# An antibody against the helical face of a glycosyltransferase

The surface this antibody covered, on a glycosyltransferase from Eubacteriales, consisted mainly of two helices and the loops beyond them. One helix offered aromatic and basic side chains, while the other was rich in glutamates.

Target sequence: MRSLDMKYSVLMPVYRKENPSYFYRAALSMMKQSVPPDEFVLVCDGPLTEELDAVIRELEETWFEQVKVVRLPENRGI

Starting antibody Fv: VH: EVQLQESGPGLVQPSQSLSITCTVSGFSLNYKGVHWVRQSPGKGLEWLGVIFTVDVTDYNAAFISRLSISKDNSKSQVFFKMNSLQTNDTAIYFCVRLDYKIRAFEYWGQGTLVTVSA VL: DVLMTQTPLSLPVSLGDQASISCRSSQTLLSSKGNNNLEWYLQKPGQSPKLLIYKASNRFSGVPDRFSGSGSGTDFTLKISRVEAADLGVYYCFQSYYAQLTFGGGTKLEIK

Predicted complex (target, then binder):
């Protein structure tokens, strides 16, 4: 049985109109799951607000081991 | 230079609420979170919770029913409030910040002793 | 929650002895990036805790090289090669990988 080695990734899009507090809480809730993701990929769909960029930096710094940030140059509606 | 300093009541009676203020300098609460840790004779060091940049909080499950953390970014202050104190809540309470480069608790306040005594 | 179990709870030594403290976690602290998210802190009487070791084996700035951390996954060790009076106090391991941050119960290093 390989249950101890089962790992999974979560992909979460974010775009400039996201509410920073709700976004942070959603991300934190994933990290607090009983079996949390091994990798949490934040996909920034186009340029973000300064407040959202600060939130993402704090997530990346706090959860460095799990969080990866992918930045798309334009909002593609993902 | 990063500094944190706690200011608390010293003595509290059982069933009362505890309020501690953490004043920070050398960084902005707009960009960095602040954690709370206590040290008690019975349990040693315990992580109590954190407040992040956007007023999002996360609490130790054992304390979530009676703990709240808030802040005022313009005053560089974080506020810790814990209700329904018991004698086993006697502890030194610290506010603490991560060093994000090494991702460890490098920056500790001096701590404030809170004694809960009838 | 991740349970952090330290042994021994009390470690009496003579100055100059080697000391060894164990910390075990109920879940792996090894990330897919290869880091062990385990820290060691020392709290001396009347002082705030001080960081000694981060990521299981990296000495923090200013920590003497007689301190060494080792281990991986769930099983970690702190060693002090020659105990000095300044090393006495309570040692805590700490996991920083899971959201519910947890300390070990502590190991008091004290003179016989």
């Amino acid at each position: 049985m390989r249950s101890l080695d089962m790992k999974y990734s979560v992909l979460m899009p974010v775009y400039r109109k996201e509410n920073p507090s709700y976004f942070y809480r959603a991300a934190l809730s994933m990290m607090k799951q009983s079996v949390p993701p091994d990798e949490f990929v934040l996909v920034c769909d186009g340029p973000l607000t300064e407040e959202l960029d600060a939130v993402i930096r704090e997530l990346e710094e706090t959860w460095f081991e799990q969080v990866k940030v992918v930045r798309l140059p334009e909002n593609r509606g993902i | 230079e990063v500094q944190l300093q706690e200011s608390g009541p010293g003595l509290v009676q059982p069933s009362q609420s505890l309020s501690i203020t953490c004043t920070v300098s050398g960084f902005s609460l707009n960009y960095k979170g602040v954690h709370w840790v206590r040290q008690s004779p019975g349990k040693g060091l315990e992580w109590l919770g954190v407040i992040f940049t956007v007023d999002v909080t996360d609490y130790n499950a054992a304390f979530i029913s009676r703990l709240s953390i808030s802040k005022d970014n313009s005053k560089s202050q974080v506020f810790f409030k814990m209700n329904s104190l018991q004698t086993n809540d006697t502890a030194i309470y610290f506010c603490v910040r991560l060093d994000y480069k090494i991702r460890a608790f490098e920056y500790w306040g001096q701590g404030t002793l809170v004694t809960v005594s009838a | 929650d991740v349970l952090m179990t330290q042994t021994p709870l009390s470690l009496p030594v003579s100055l100059g002895d080697q000391a060894s403290i164990s910390c075990r976690s109920s879940q792996t602290l090894l990330s897919s990036k290869g880091n062990n998210n385990l820290e060691w802190y020392l709290q001396k009487p009347g002082q705030s805790p001080k960081l000694l070791i981060y990521k299981a084996s990296n000495r923090f700035s200013g920590v003497p090289d007689r301190f060494s951390g080792s281990g991986s996954g769930t099983d970690f060790t702190l060693k002090i090669s020659r105990v000095e009076a300044a090393d006495l106090g309570v040692y805590y391991c700490f996991q920083s990988y899971y959201a519910q941050l947890t300390f070990g119960g502590g190991t008091k290093l004290e003179i016989k």

Residues are numbered sequentially along each chain. The structures and binding effects, however plausible, were computed and not measured. Each design was compared with the parent sequence, the best found up to that point.

## The acidic helix and the loop after it

Engineered into the parent sequence, heavy-chain Y100L + light-chain S31F loosened predicted binding sharply. Tyr100 had rested against the target's Glu61, and Ser31 had hydrogen-bonded to its Glu65. Both edits removed hydroxyls beside acidic residues, a possible cost, but the variant could not be placed reliably.

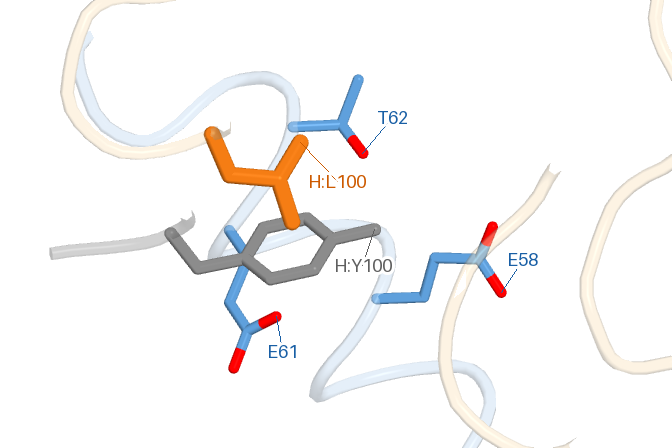
Heavy-chain Y100L near target Glu58, Glu61 and Thr62, with the old side chain gray, the new one orange and the target blue. In every panel, a dashed line is a polar contact in that particular model; some don't hold up in repeat predictions, and the text doesn't count them.

The binder with heavy-chain R103W + light-chain N35I was predicted to underperform the parent badly. Arg103 had hydrogen-bonded to the backbone of target Thr62, and Asn35 to target Glu65. No dependable complex emerged, perhaps because these greasier replacements suited the polar patch poorly.

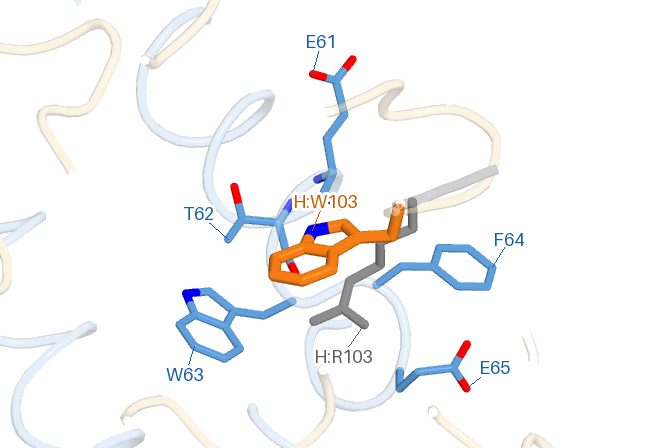
Heavy-chain R103W, laid onto the parent's pose, beside target residues Glu61 to Glu65.

When heavy-chain R103I + light-chain N35D was modeled, the complex was greatly destabilized. Its geometry was uncertain, but removing a positive charge and adding a negative one near target Glu65 could have made the pairing repulsive.

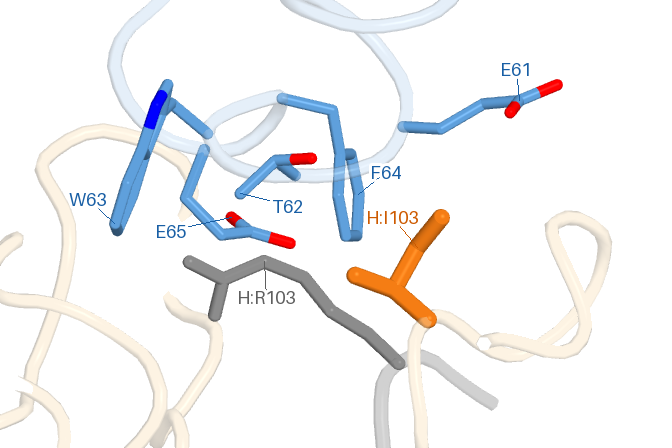
Heavy-chain R103I beside target residues Glu61 to Glu65.

## Both flanks of the interface

Introducing heavy-chain V56T + D58T with light-chain S31D + S32R greatly weakened predicted binding. Val56 had covered the target's Tyr24 and Arg25, and Asp58 had formed a salt bridge with its Lys32. The serines had hydrogen-bonded to target Glu65 and Asp38. With no trustworthy pose, the loss could not be assigned to any one edit.

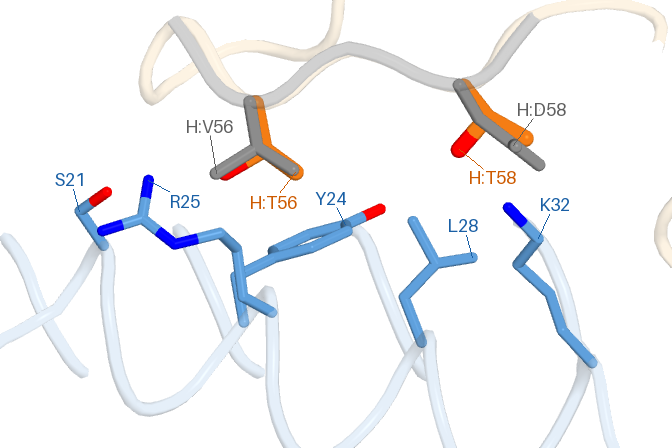
Heavy-chain V56T + D58T, laid onto the parent's pose, near target Tyr24, Arg25, Leu28 and Lys32.

The binder with light-chain N35F + Y98F fell short of the parent in predicted affinity. Phe98 touched target Pro36 just as tyrosine had. Phe35 still met target Glu65 but could not donate a hydrogen bond, and the new one from light-chain Asn37 apparently did not compensate.

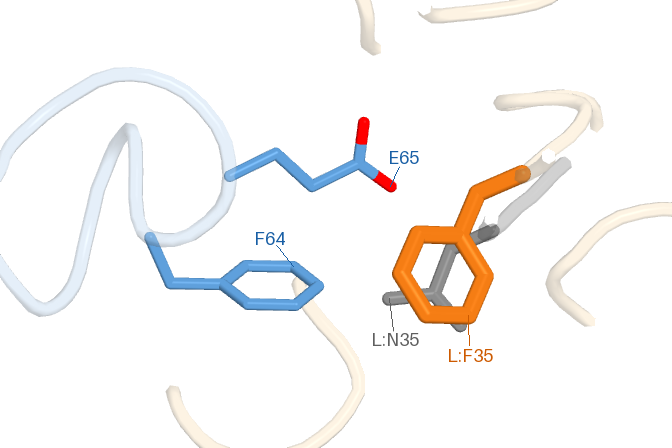
Light-chain N35F beside target Phe64 and Glu65.

Modeling heavy-chain Y31V + light-chain N37D gave a far less stable complex. Tyr31 had leaned on target Ala54, and Asn37 on target Glu65. No binding mode was clear, though a smaller side chain at the first site and like charges at the second were both plausible liabilities.

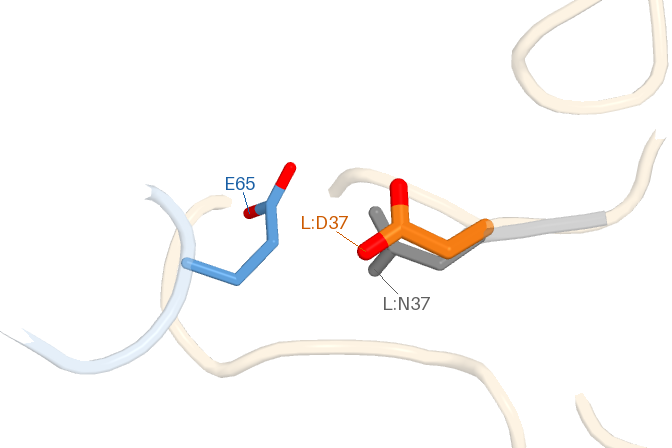
Light-chain N37D beside target Glu65.

Built into the parent, heavy-chain Y31R + V54A with light-chain Y97Q + Y98R loosened predicted binding. Arg31 sat near the target's similarly charged Arg57. Ala54 gained a backbone hydrogen bond to target Ser21 but lost touch with its Tyr24. Arg98 still reached target Pro36, whereas Gln97 only grazed target Glu65 and Gln66, where tyrosine had packed and made a backbone hydrogen bond.

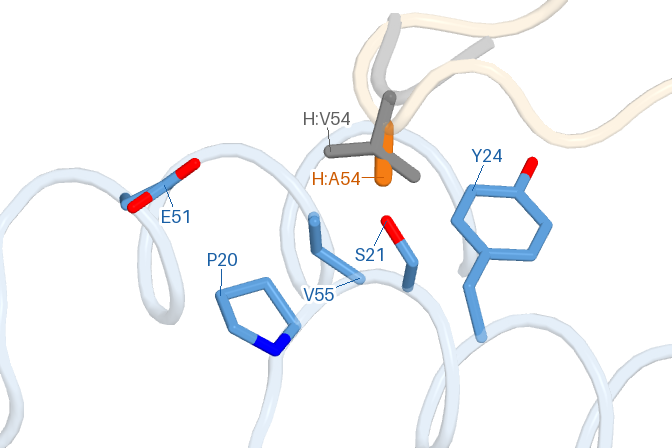
Heavy-chain V54A near target Pro20, Ser21 and Tyr24.

## The heavy-chain loops across the helices

The binder with heavy-chain V54L + L98P was predicted to outbind the parent, and it became the new parent sequence. The longer Leu54 kept target Pro20 and Ser21 and reached Glu51 in place of Tyr24. Heavy-chain Thr53 picked up that tyrosine, while losing a hydrogen bond to target Glu58. Position 98 made no consistent contact before or after, so any contribution from proline may have come through loop shape.

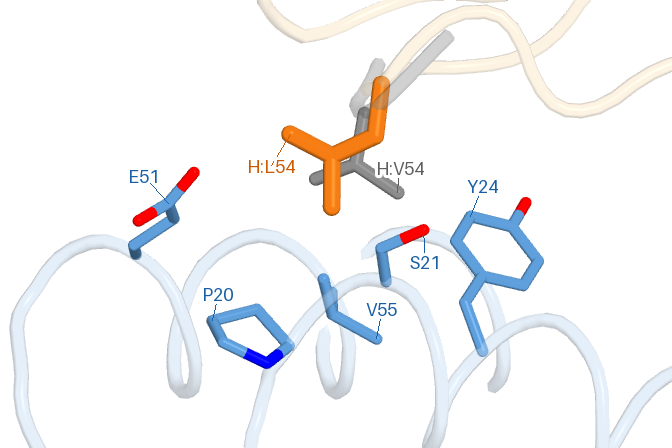
Heavy-chain V54L near target Pro20, Ser21, Tyr24 and Glu51.

When heavy-chain K32L + K101G + R103K with light-chain N37M was modeled, the complex was stabilized, and all four edits were carried forward. Arg103 had by then been hydrogen-bonding to the backbone of target Glu61. Lys103 bonded to the backbone of Glu60 instead, lay along the target's Glu61, Thr62 and Phe64, and formed a salt bridge with its Glu65.

Gly101 made a backbone-to-backbone hydrogen bond with target Glu61, where lysine had made no lasting contact. These gains may have outweighed the salt bridge to that glutamate that Leu32 gave up. Met37 touched target Glu65 as asparagine had.

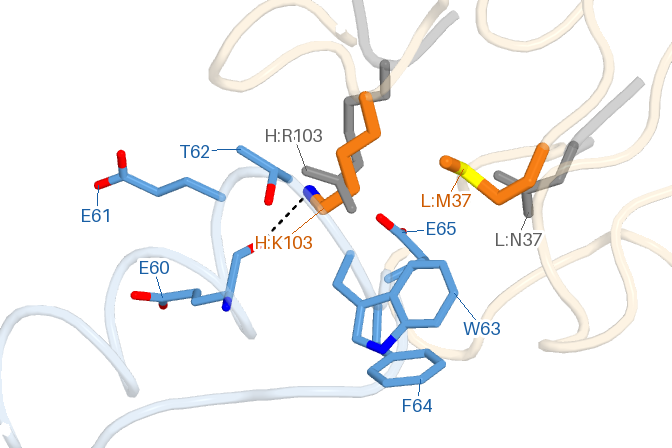
Heavy-chain R103K + light-chain N37M beside target residues Glu60 to Glu65.

Added to this parent, heavy-chain T53I + L54H tightened predicted binding, and both edits were kept. Ile53 gave up threonine's side-chain hydrogen bond to target Glu58 but retained the backbone one, and it nestled against the target's Tyr24, Ala54 and Val55. That largely nonpolar pocket probably suited isoleucine. His54 kept leucine's contacts except target Val55, while heavy-chain Leu32 settled against target Glu58 and Thr62.

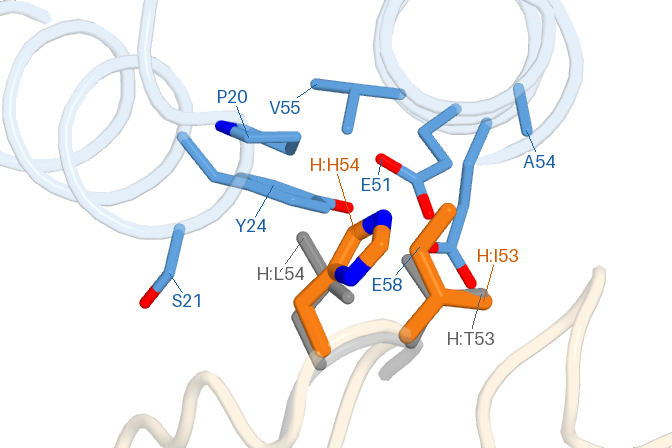
Heavy-chain T53I + L54H among target Pro20, Ser21, Tyr24, Glu51, Ala54, Val55 and Glu58.

## Side chains around target Glu58 and Glu65

The binder with heavy-chain L32F + light-chain Y97L was expected to bind far more weakly than the parent. Phe32 merely brushed target Glu58 and no longer met Thr62, suggesting that the ring fitted poorly. Leu97 kept the backbone hydrogen bond to target Gln66 but no longer packed against it.

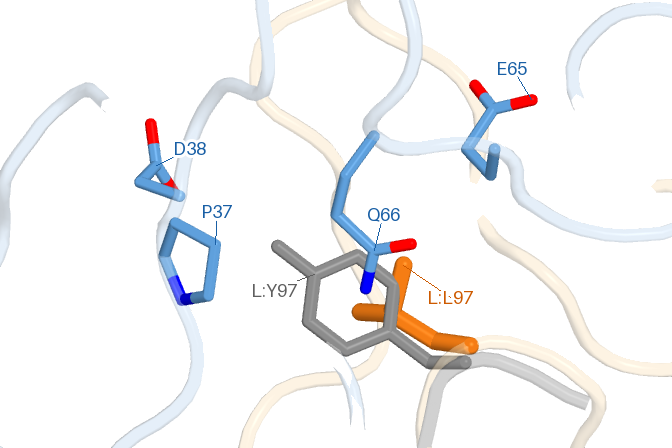
Light-chain Y97L near target Asp38, Glu65 and Gln66.

With heavy-chain L32V + F52S + D58T and light-chain Y98G, the modeled complex was severely destabilized and had no well-defined arrangement. Phe52 had spanned the target's Tyr24, Glu58 and Trp63. Shrinking it, along with Leu32 and Tyr98, probably left gaps, and threonine could not reproduce the salt bridge to target Lys32.

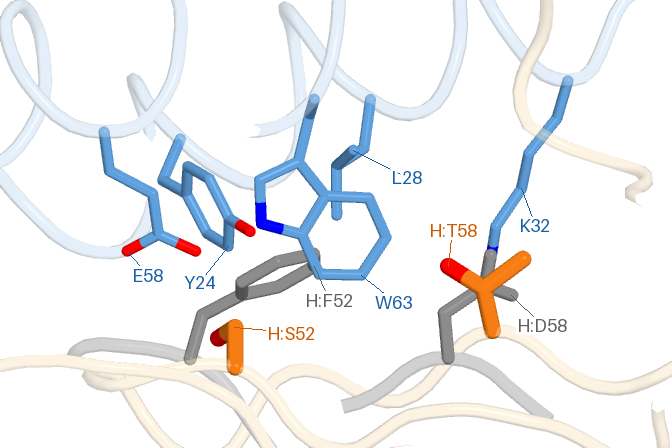
Heavy-chain F52S + D58T near target Tyr24, Leu28, Lys32 and Trp63.

Restoring two starting residues through heavy-chain L32K + K103R loosened predicted binding. Lys32 only skimmed target Glu58 and did not recover its old salt bridge. Arg103 touched just Thr62 on the target, losing lysine's links to Glu60 and Glu65, and heavy-chain Gly101 lost its backbone hydrogen bond. Positive charge alone seemed insufficient.

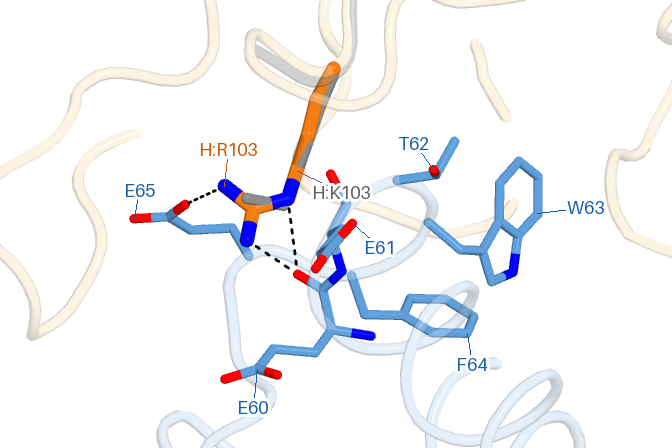
Heavy-chain K103R beside target residues Glu60 to Glu65.

The binder with heavy-chain I53T + light-chain Y97W trailed the parent by a wide margin in predicted affinity. Thr53 hydrogen-bonded to target Glu58 but abandoned the nonpolar pocket, and heavy-chain Leu32 lost its packing too. Trp97 kept tyrosine's contacts and added target Asp38, so the contacts pointed toward position 53, though the edits were not tested apart.

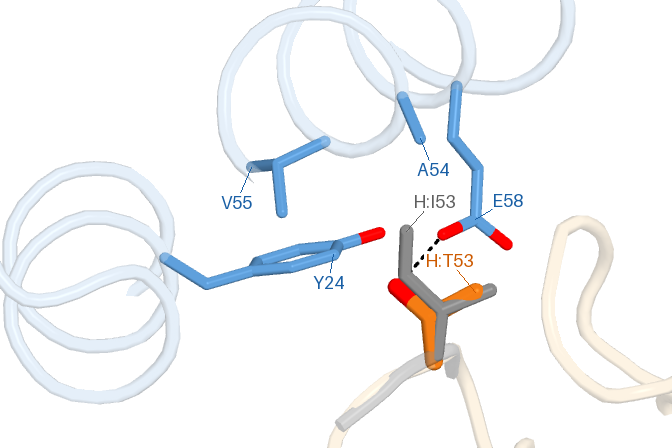
Heavy-chain I53T near target Tyr24, Ala54, Val55 and Glu58.

When heavy-chain K103R + light-chain A99D was modeled, the complex was strongly destabilized and could not be positioned with any certainty. Arginine again replaced the lysine that had bridged to target Glu65. Ala99 had fitted against the target's Lys32 and Phe64, where a larger, charged side chain may have been hard to bury despite the nearby lysine.

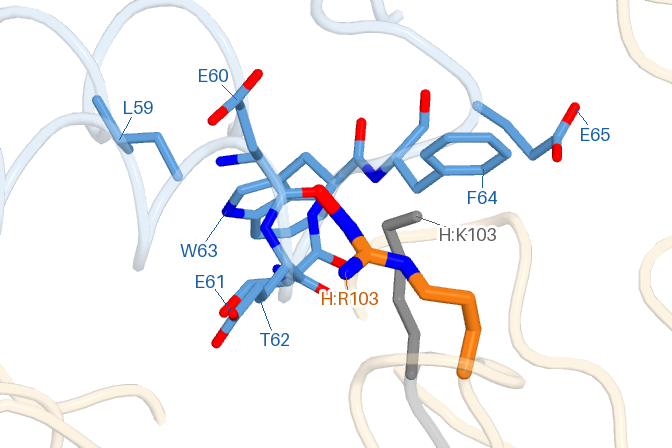
Heavy-chain K103R near target Glu60, Glu61, Thr62 and Glu65.

## What this surface asks of a binder

The best design carried heavy-chain K32L + T53I + V54H + L98P + K101G + R103K and light-chain N37M. Its interface was confidently modeled, and its predicted binding was far stronger than the starting antibody's.

Final sequence: VH: EVQLQESGPGLVQPSQSLSITCTVSGFSLNYLGVHWVRQSPGKGLEWLGVIFIHDVTDYNAAFISRLSISKDNSKSQVFFKMNSLQTNDTAIYFCVRPDYGIKAFEYWGQGTLVTVSA VL: DVLMTQTPLSLPVSLGDQASISCRSSQTLLSSKGNNMLEWYLQKPGQSPKLLIYKASNRFSGVPDRFSGSGSGTDFTLKISRVEAADLGVYYCFQSYYAQLTFGGGTKLEIK

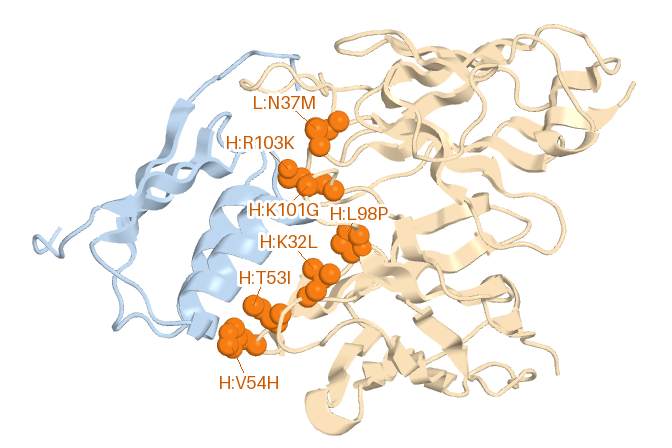
The whole final complex, with the target pale blue, the binder pale orange and the changed side chains as orange spheres.

Every design combined edits, so individual preferences remain inferences. Across the helices, the predictions favored nonpolar packing from heavy-chain Leu32, Phe52 and Ile53, with His54 at the edge and Asp58 paired to target Lys32. At the end of the acidic helix, they favored heavy-chain Gly101 for a backbone hydrogen bond and lysine over arginine at 103.

On the light chain, the predictions favored hydrogen-bond donors at 31 and 35 facing target Glu65, tyrosine at 97 and a small, neutral residue at 99. They argued against adding acids near target Glu65, placing a positive charge beside target Arg57, or shrinking the aromatic side chains that covered this surface.